# Substitutions in a minibinder against a tail fiber assembly protein

The target is a tail fiber assembly protein from Enterobacterales.

Target sequence: MEKYYYSGSQKGFFTSADTAPDDVVEISVEYWEALLDGQSNGQYISSNADGFPVLTDPPPPTTEELIAKAERQKSALMAQANNSIAPLQDAVDLGMATDEESTALSEWKKYRVLLMRVDTTKPVWPIPPALLGG

Starting binder sequence: SPEYYARRIRERFAKYAEDPEKKALIDQQVEAFLKEVTDDTSEYVLEHAFSRAQNILLRKILKLEKERQ

Predicted structure:
């Protein structure tokens, strides 16, 4: 029967005790498969007090992680807004804009102003205008 | 940093890299890990993503070895 070895210090599994760190504990193949299944479902593998691997639920995101996520989202939405505005602005500048394009330009500019003002520590996202379809 | 953990994955699995199919599994798993985490990922989350990446990679390598027998 195959055996696996878990090292809490390396947060990993080994197939041989001889090549594993000093802190390993032995587990069955069936338990190893159960741990990996739990990991695939979003659980974490943590060491209990005896160094034995157990499944735990992940903690909620930290404030820093939430801010970083919001900053990336704000940057992506600004890029989207800029891409939508540029051709509409060209049409207005050339005197070629339809009434619909002029209205869309105004709505996208309003959206971009609201988006610029989003506080990434407490994000409240504005709703983007409908895109002018092809 | 994510790059430090990516290097540790490659170092641990280096003996498998002589096999082109296993090398591809290593590269795929490192790429997936680096897409999952960023420089802003907390150390706690980063350590668990590192654990998960190694476990997935080990399982895939062992499965490939079984299929070849």
């Amino acid at each position: 029967m195959e055996k696996y070895y878990y090292s809490g210090s390396q947060k990993g599994f080994f197939t041989s005790a001889d090549t594993a760190p000093d802190d390993v504990v032995e587990i069955s193949v069936e338990y190893w498969e159960a741990l990996l299944d739990g990991q695939s479902n979003g659980q974490y593998i943590s060491s209990n007090a005896d160094g034995f691997p157990v499944l735990t639920d992940p903690p909620p995101p930290t404030t820093e992680e939430l801010i970083a996520k919001a900053e990336r989202q704000k940057s992506a939405l600004m890029a989207q807004a800029n891409n939508s505005i540029a051709p509409l602005q060209d049409a207005v500048d050339l005197g070629m804009a339809t009434d619909e394009e002029s209205t869309a330009l105004s709505e996208w500019k309003k959206y971009r102003v609201l988006l610029m003002r989003v506080d990434t520590t407490k994000p409240v996202w504005p709703i983007p205008p409908a895109l002018l379809g092809g | 940093s994510p790059e430090y953990y990516a290097r540790r994955i490659r170092e641990r699995f280096a003996k498998y890299a002589e096999d082109p199919e296993k090398k591809a599994l290593i590269d795929q798993q490192v790429e997936a890990f680096l897409k999952e985490v960023t420089d802003d990922t907390s150390e706690y989350v980063l350590e668990h993503a590192f654990s998960r990446a190694q476990n997935i990679l080990l399982r895939k390598i062992l499965k490939l070895e079984k299929e070849r027998q």

All structures and effects on binding described here are computational predictions, not experimental measurements.

## Mutant 1: Y44→E, H48→N, L58→F

With Y44→E, H48→N and L58→F in helix 3, the binder scores above the starting design. L58 touches only target F13, whereas the larger F58 ring lies against target Y4, F13, F14, T15 and W32. Binder E44 stays on target P59 but leaves target Y44, which N48 touches as H48 did. Binder R59 loses its salt bridges to target E33 and D37.

Better filling of an aromatic patch is a plausible source of the gain, though no substitution is tested alone. All three are carried forward, and this mutant becomes the parent sequence.

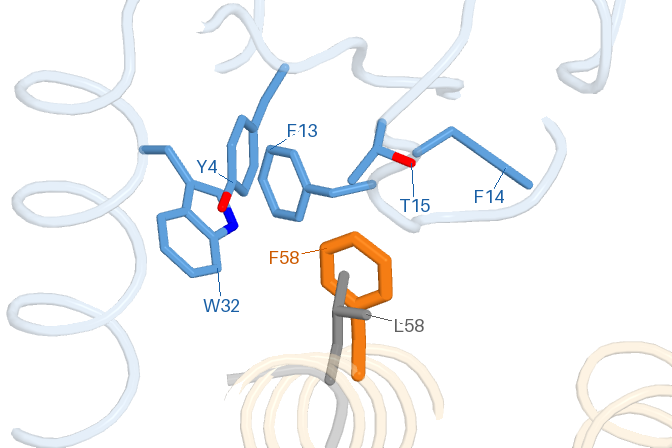
L58→F, with the old side chain in gray, the new one in orange, and target Y4, F13, F14, T15 and W32 in blue. In every panel, a dashed line is a polar contact in that particular model; the description keeps to bonds found in a majority of the models.

## Mutant 2: R12→S, N55→S, F58→W

The combination of R12→S, N55→S and F58→W is strongly disfavored by the calculation. No reliable complex emerges, so only the old contacts offer clues. R12, in binder helix 1, hydrogen-bonds to the target F13 backbone and rests on target F14, probably beyond the reach of serine. Tryptophan may also be too large for the space F58 occupies. The effects cannot be separated, and the parent sequence stays.

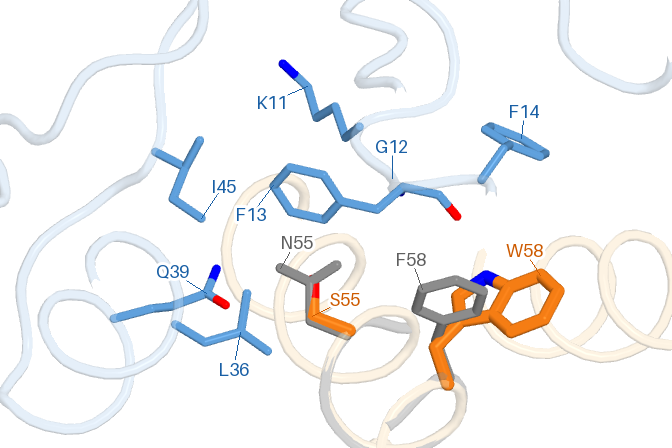
F58→W and N55→S laid onto the parent sequence's pose, near target F13, F14, L36 and Q39.

## Mutant 3: N55→S

On its own, N55→S scores far above the parent sequence and is kept. This helix 3 serine retains the contact with target L36 and the hydrogen bond to target Q39, but no longer touches target F13. Binder S51 also loses its hydrogen bond to the target K11 backbone.

These losses do not explain a gain, although a smaller residue may let the helix sit more comfortably. The result suggests that mutant 2 suffers from R12→S, F58→W or both.

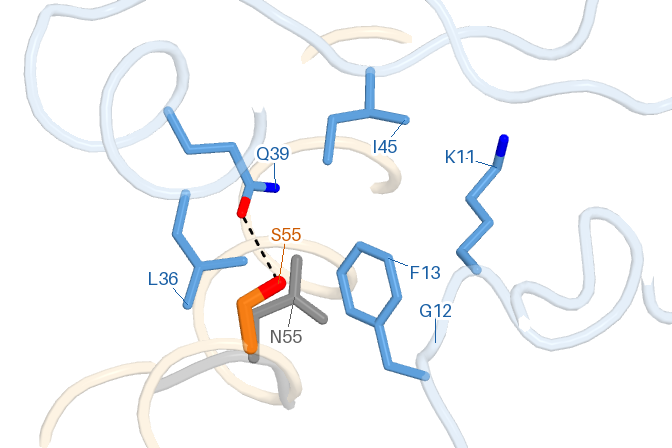
N55→S beside target F13, L36 and Q39.

## Mutant 4: R12→H, F50→W, F58→G

Together, R12→H, F50→W and F58→G are predicted to be very harmful and are dropped. H12 preserves the hydrogen bond to the target F13 backbone, and W50 touches target G12 where F50 touched target K11. G58, with no side chain, gives up the entire aromatic patch.

Polar contacts rearrange, including a new salt bridge from binder E47 to target K11, without making up the loss. The vacated patch is the likeliest cause, and glycine also tends to destabilize helices.

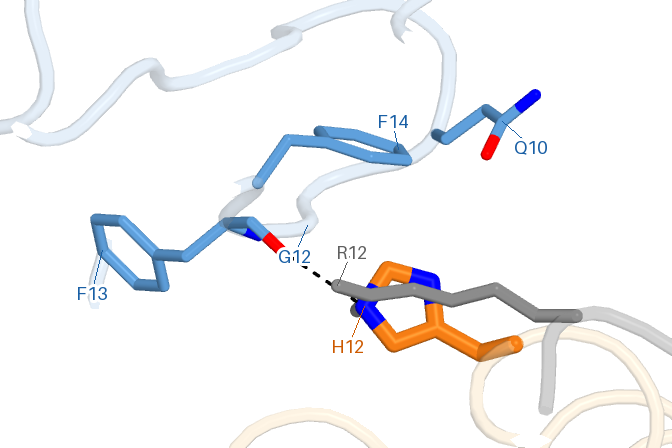
R12→H with target Q10, G12, F13 and F14.

## Mutant 5: V45→T

V45→T scores about level with the parent sequence and is not adopted. In binder helix 3, valine only grazes target Y44 and E65, while the threonine hydroxyl hydrogen-bonds to both. The new bonds may merely repay the cost of taking these polar groups out of water.

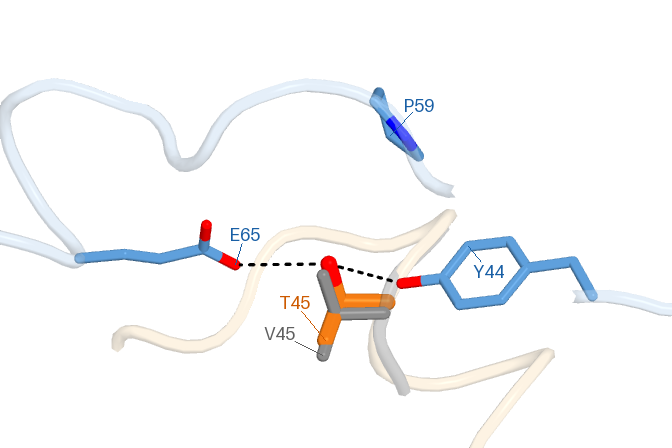
V45→T near target Y44, P59 and E65.

## Mutant 6: K15→E

The calculation favors K15→E, which joins the parent sequence. Neither residue at this helix 1 position makes lasting contact with the target. Elsewhere, binder R12 comes to rest against target Q10, and binder Q54 gains a hydrogen bond to the same glutamine. The benefit appears indirect, perhaps because the reversed charge helps position nearby R12.

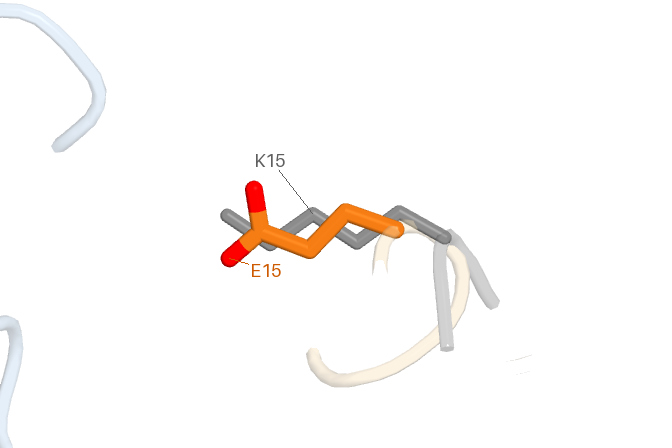
K15→E, with no target residue close enough to be drawn.

## Mutant 7: L62→W

L62→W scores far below the parent sequence and is discarded. Late in binder helix 3, leucine lies against target Y4. Tryptophan keeps that contact and adds a hydrogen bond to it, while binder K66 gains a salt bridge to target E2. However, the target Q10 contacts that arrived with K15→E disappear. The bulky ring may shift the binder at a cost that outweighs its local gains.

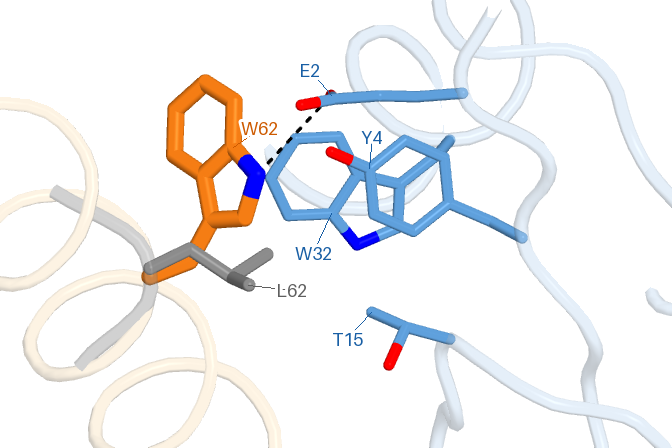
L62→W among target E2, Y4, T15 and W32.

## Mutant 8: E47→W

E47→W is predicted to be harmful, so the helix 3 glutamate stays. Both side chains lie against target K11, and in the mutant binder N48 and S51 also reach that lysine. Binder R8 loses its hydrogen bond to the target S9 backbone, and R12 and Q54 lose their recent contacts with target Q10. A looser hold on this target loop, along with the loss of a negative charge beside lysine, could explain the decline.

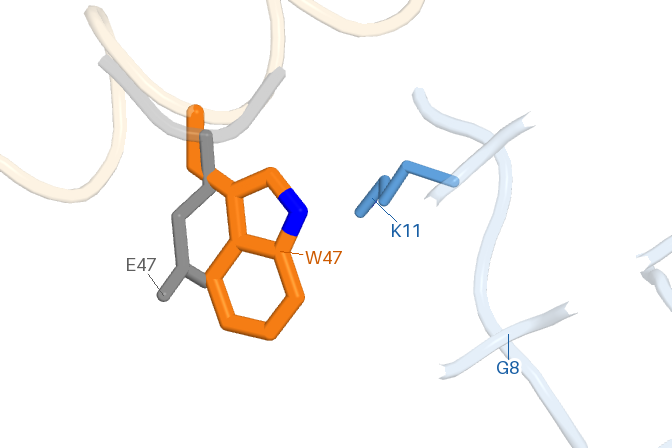
E47→W beside target G8 and K11.

## Mutant 9: R52→N

R52→N is predicted to be harmless, with no clear benefit. The arginine in binder helix 3 leans on target Q39, and asparagine hydrogen-bonds to it instead. The trade seems even, suggesting that neither length nor positive charge is essential here. The parent sequence keeps R52.

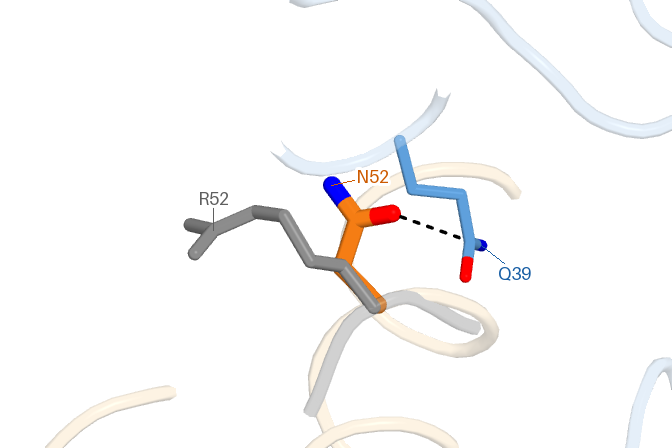
R52→N next to target Q39.

## Mutant 10: S42→E, E47→K, R52→S

The calculation strongly disfavors S42→E, E47→K and R52→S as a set, and none is retained. S42, in a binder loop, hydrogen-bonds to target E65, whereas E42 puts a negative charge beside it. K47 similarly sets a positive charge against target K11. S52 hardly reaches target Q39, and contacts with target Q10 thin out. Repulsion between like charges is a reasonable explanation, though each substitution's share is unknown.

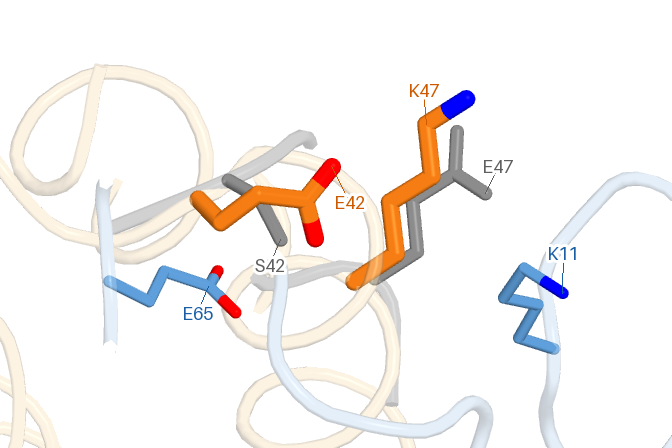
S42→E and E47→K with target E65 and K11.

## Mutant 11: R12→E, E44→D, F58→I

The mutant carrying R12→E, E44→D and F58→I scores far below the parent sequence and is set aside. Its placement on the target is too uncertain to read contacts from. Glutamate reverses the charge of the residue that bonds to the target F13 backbone, aspartate shortens the one on target P59, and branched isoleucine replaces the flat ring in the aromatic patch. Any of these could contribute.

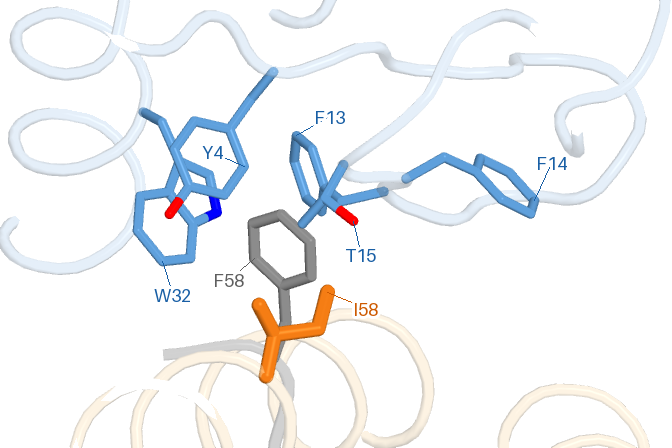
F58→I among target Y4, F13, F14, T15 and W32.

## Mutant 12: R8→H, S51→Y, F58→N

Combining R8→H, S51→Y and F58→N is predicted to be very harmful, leaving the parent sequence unchanged. The calculation finds no dependable binding arrangement. Histidine may not reach the target S9 backbone as R8 does, and tyrosine may crowd the spot where S51 bonds to target Q39. Small, polar asparagine is probably a poor match for the target rings around binder position 58.

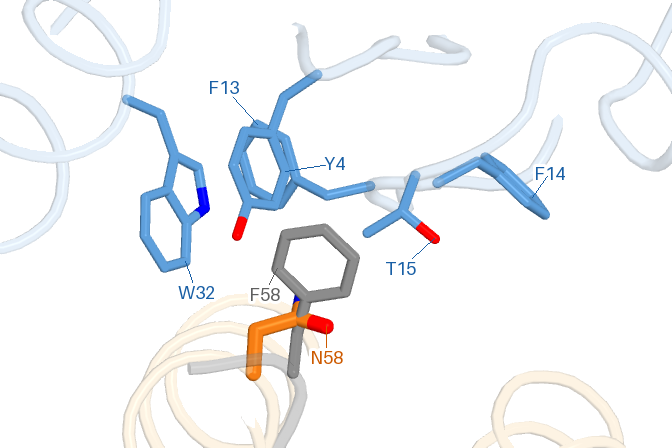
F58→N with target Y4, F13, F14, T15 and W32.

## Mutant 13: N48→H, R52→K, S55→N

N48→H, R52→K and S55→N, all in helix 3, are together strongly disfavored and go no further. H48 still touches target Y44, and K52 still touches target Q39. N55 regains its contact with target F13, while binder F58 loses target Y4 and the hold on target Q10 loosens.

Since mutant 3 isolates the opposite change, S55→N is the leading suspect. Asparagine against target F13 may keep the neighboring binder residues from seating fully.

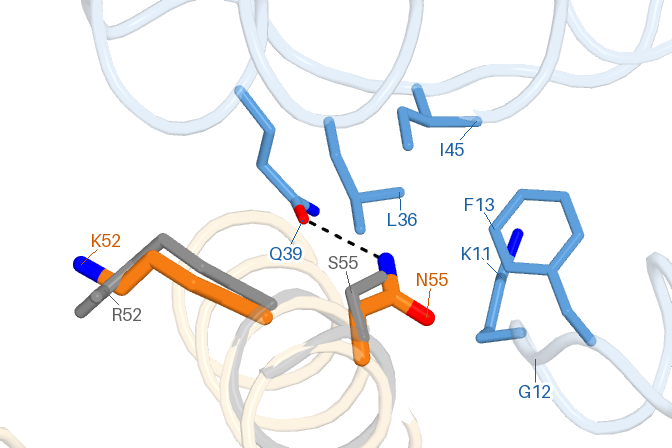
S55→N and R52→K near target F13, L36 and Q39.

## Mutant 14: R8→Y, F50→R, K66→E

With R8→Y, F50→R and K66→E, the binder scores far below the parent sequence, which is retained. Y8 lacks arginine's hydrogen bond to the target S9 backbone and only brushes target Q10. R50 exchanges phenylalanine's packing against target K11 for a bond to the Q10 backbone, while binder R12 and Q54 lose their Q10 contacts. Binder position 66 has no stable partner either way. Disruption around the target's S9–K11 stretch seems the most likely cause.

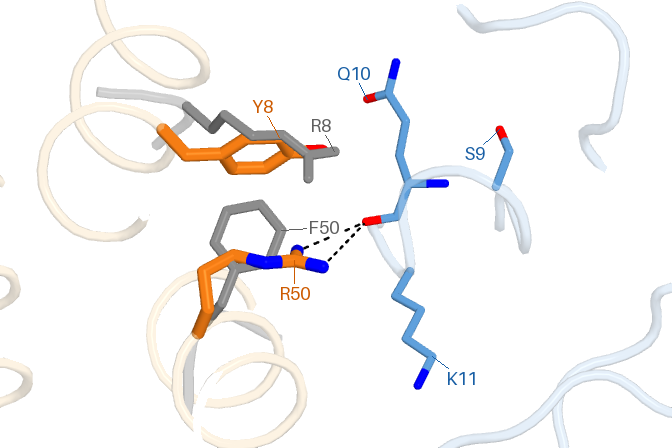
F50→R and R8→Y along target S9, Q10 and K11.

## Mutant 15: D40→Q

The calculation is essentially indifferent to D40→Q. The aspartate, in a binder loop, touches target A68, whereas glutamine finds no consistent partner. That contact appears to add little, and D40 remains in the parent sequence.

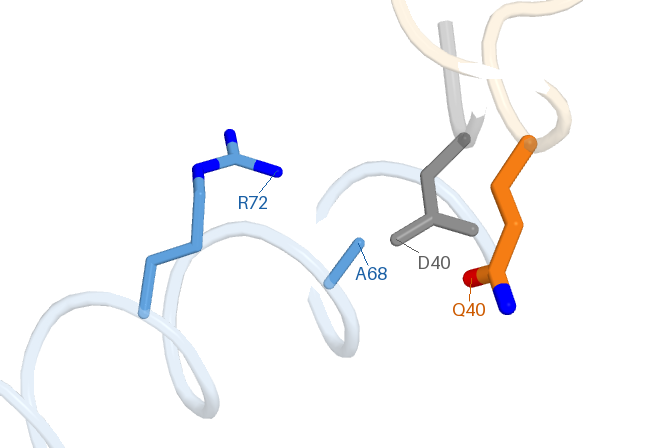
D40→Q near target A68 and R72.

## Mutant 16: S42→A

S42→A scores about the same as the parent sequence and is not carried forward. Alanine lacks the serine hydroxyl, but it still sits against target E65 and hydrogen-bonds to it through the binder backbone. The hydroxyl therefore looks dispensable. Any harm from E42 in mutant 10 more likely comes from its charge or size.

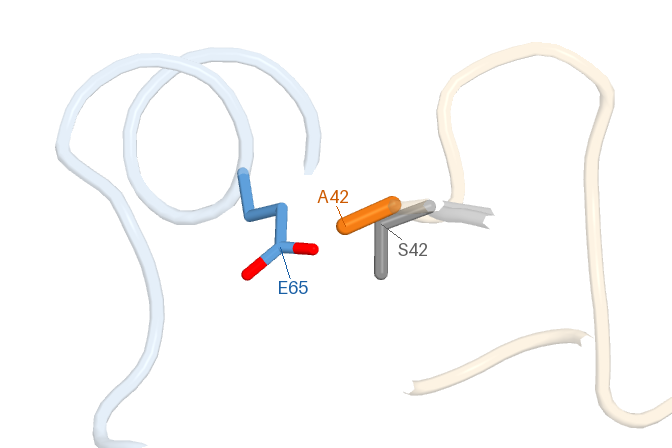
S42→A beside target E65.

## Mutant 17: F50→V, S51→V, L62→N

F50→V, S51→V and L62→N are jointly predicted to be very harmful, and all are dropped. With no trustworthy model of the complex, the reasons remain tentative. V50 offers less surface to target K11, V51 has no hydroxyl for target Q39, and N62 puts a polar group where leucine meets target Y4. Adjacent valines may also weaken binder helix 3.

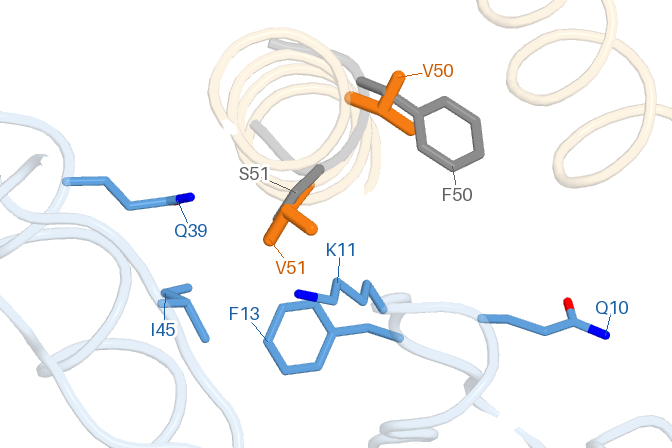
S51→V and F50→V near target Q10, K11, F13 and Q39.

## Mutant 18: S51→D

S51→D alone scores far below the parent sequence and is rejected. The helix 3 serine hydrogen-bonds to target Q39, but with aspartate the binder can no longer be placed reliably. A larger, charged group is probably costly where the helix runs close to the target. Tight space would also fit the results for tyrosine and valine here, although both come with other substitutions.

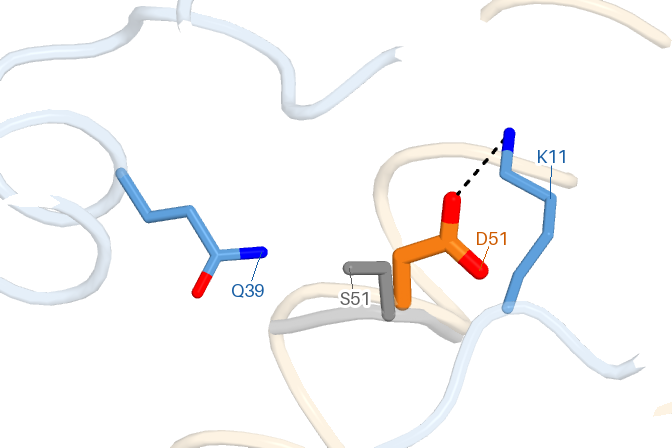
S51→D with target K11 and Q39.

## Final design

The best design is mutant 6, which carries K15→E, Y44→E, H48→N, N55→S and L58→F. It scores far above the starting design, and its interface is predicted with confidence.

Final binder sequence: SPEYYARRIRERFAEYAEDPEKKALIDQQVEAFLKEVTDDTSEEVLENAFSRAQSILFRKILKLEKERQ

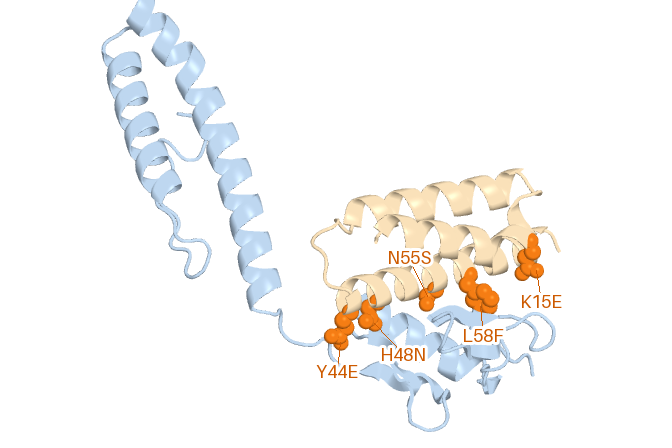
The whole final complex, with the target in pale blue, the binder in pale orange and the side chains that differ from the start as orange spheres.

## What this target wants from a binder

The predictions favor an interface carried mainly by binder helix 3. Phenylalanine at position 58 covers the patch formed by target Y4, F13, F14, T15 and W32. Every mutant that replaces it scores far lower, though each has other substitutions too. Beside it, binder R59 lies on target W32 and L36, and leucine at 62 suits target Y4 much better than tryptophan.

Facing target Q39, the calculation prefers small, neutral hydrogen-bonding residues. Serine is strongly favored over aspartate at binder position 51 and over asparagine at 55, each shown by a single substitution.

Along target S9–F14, the favored design uses R8, R12 and Q54 to hydrogen-bond to the backbone, with E47 and F50 against target K11. Glutamate at binder position 15 is predicted to help without a direct contact. Binder positions 40, 42, 45 and 52 tolerate the single substitutions tried, with no clear gain.

The predictions argue against enlarging binder residues 51, 55 and 62 or placing tryptophan at 47. Less certainly, they argue against like charges beside target E65 and K11. Extra hydrogen bonds alone do not ensure better predicted binding, especially when contacts around target Q10 are lost in exchange.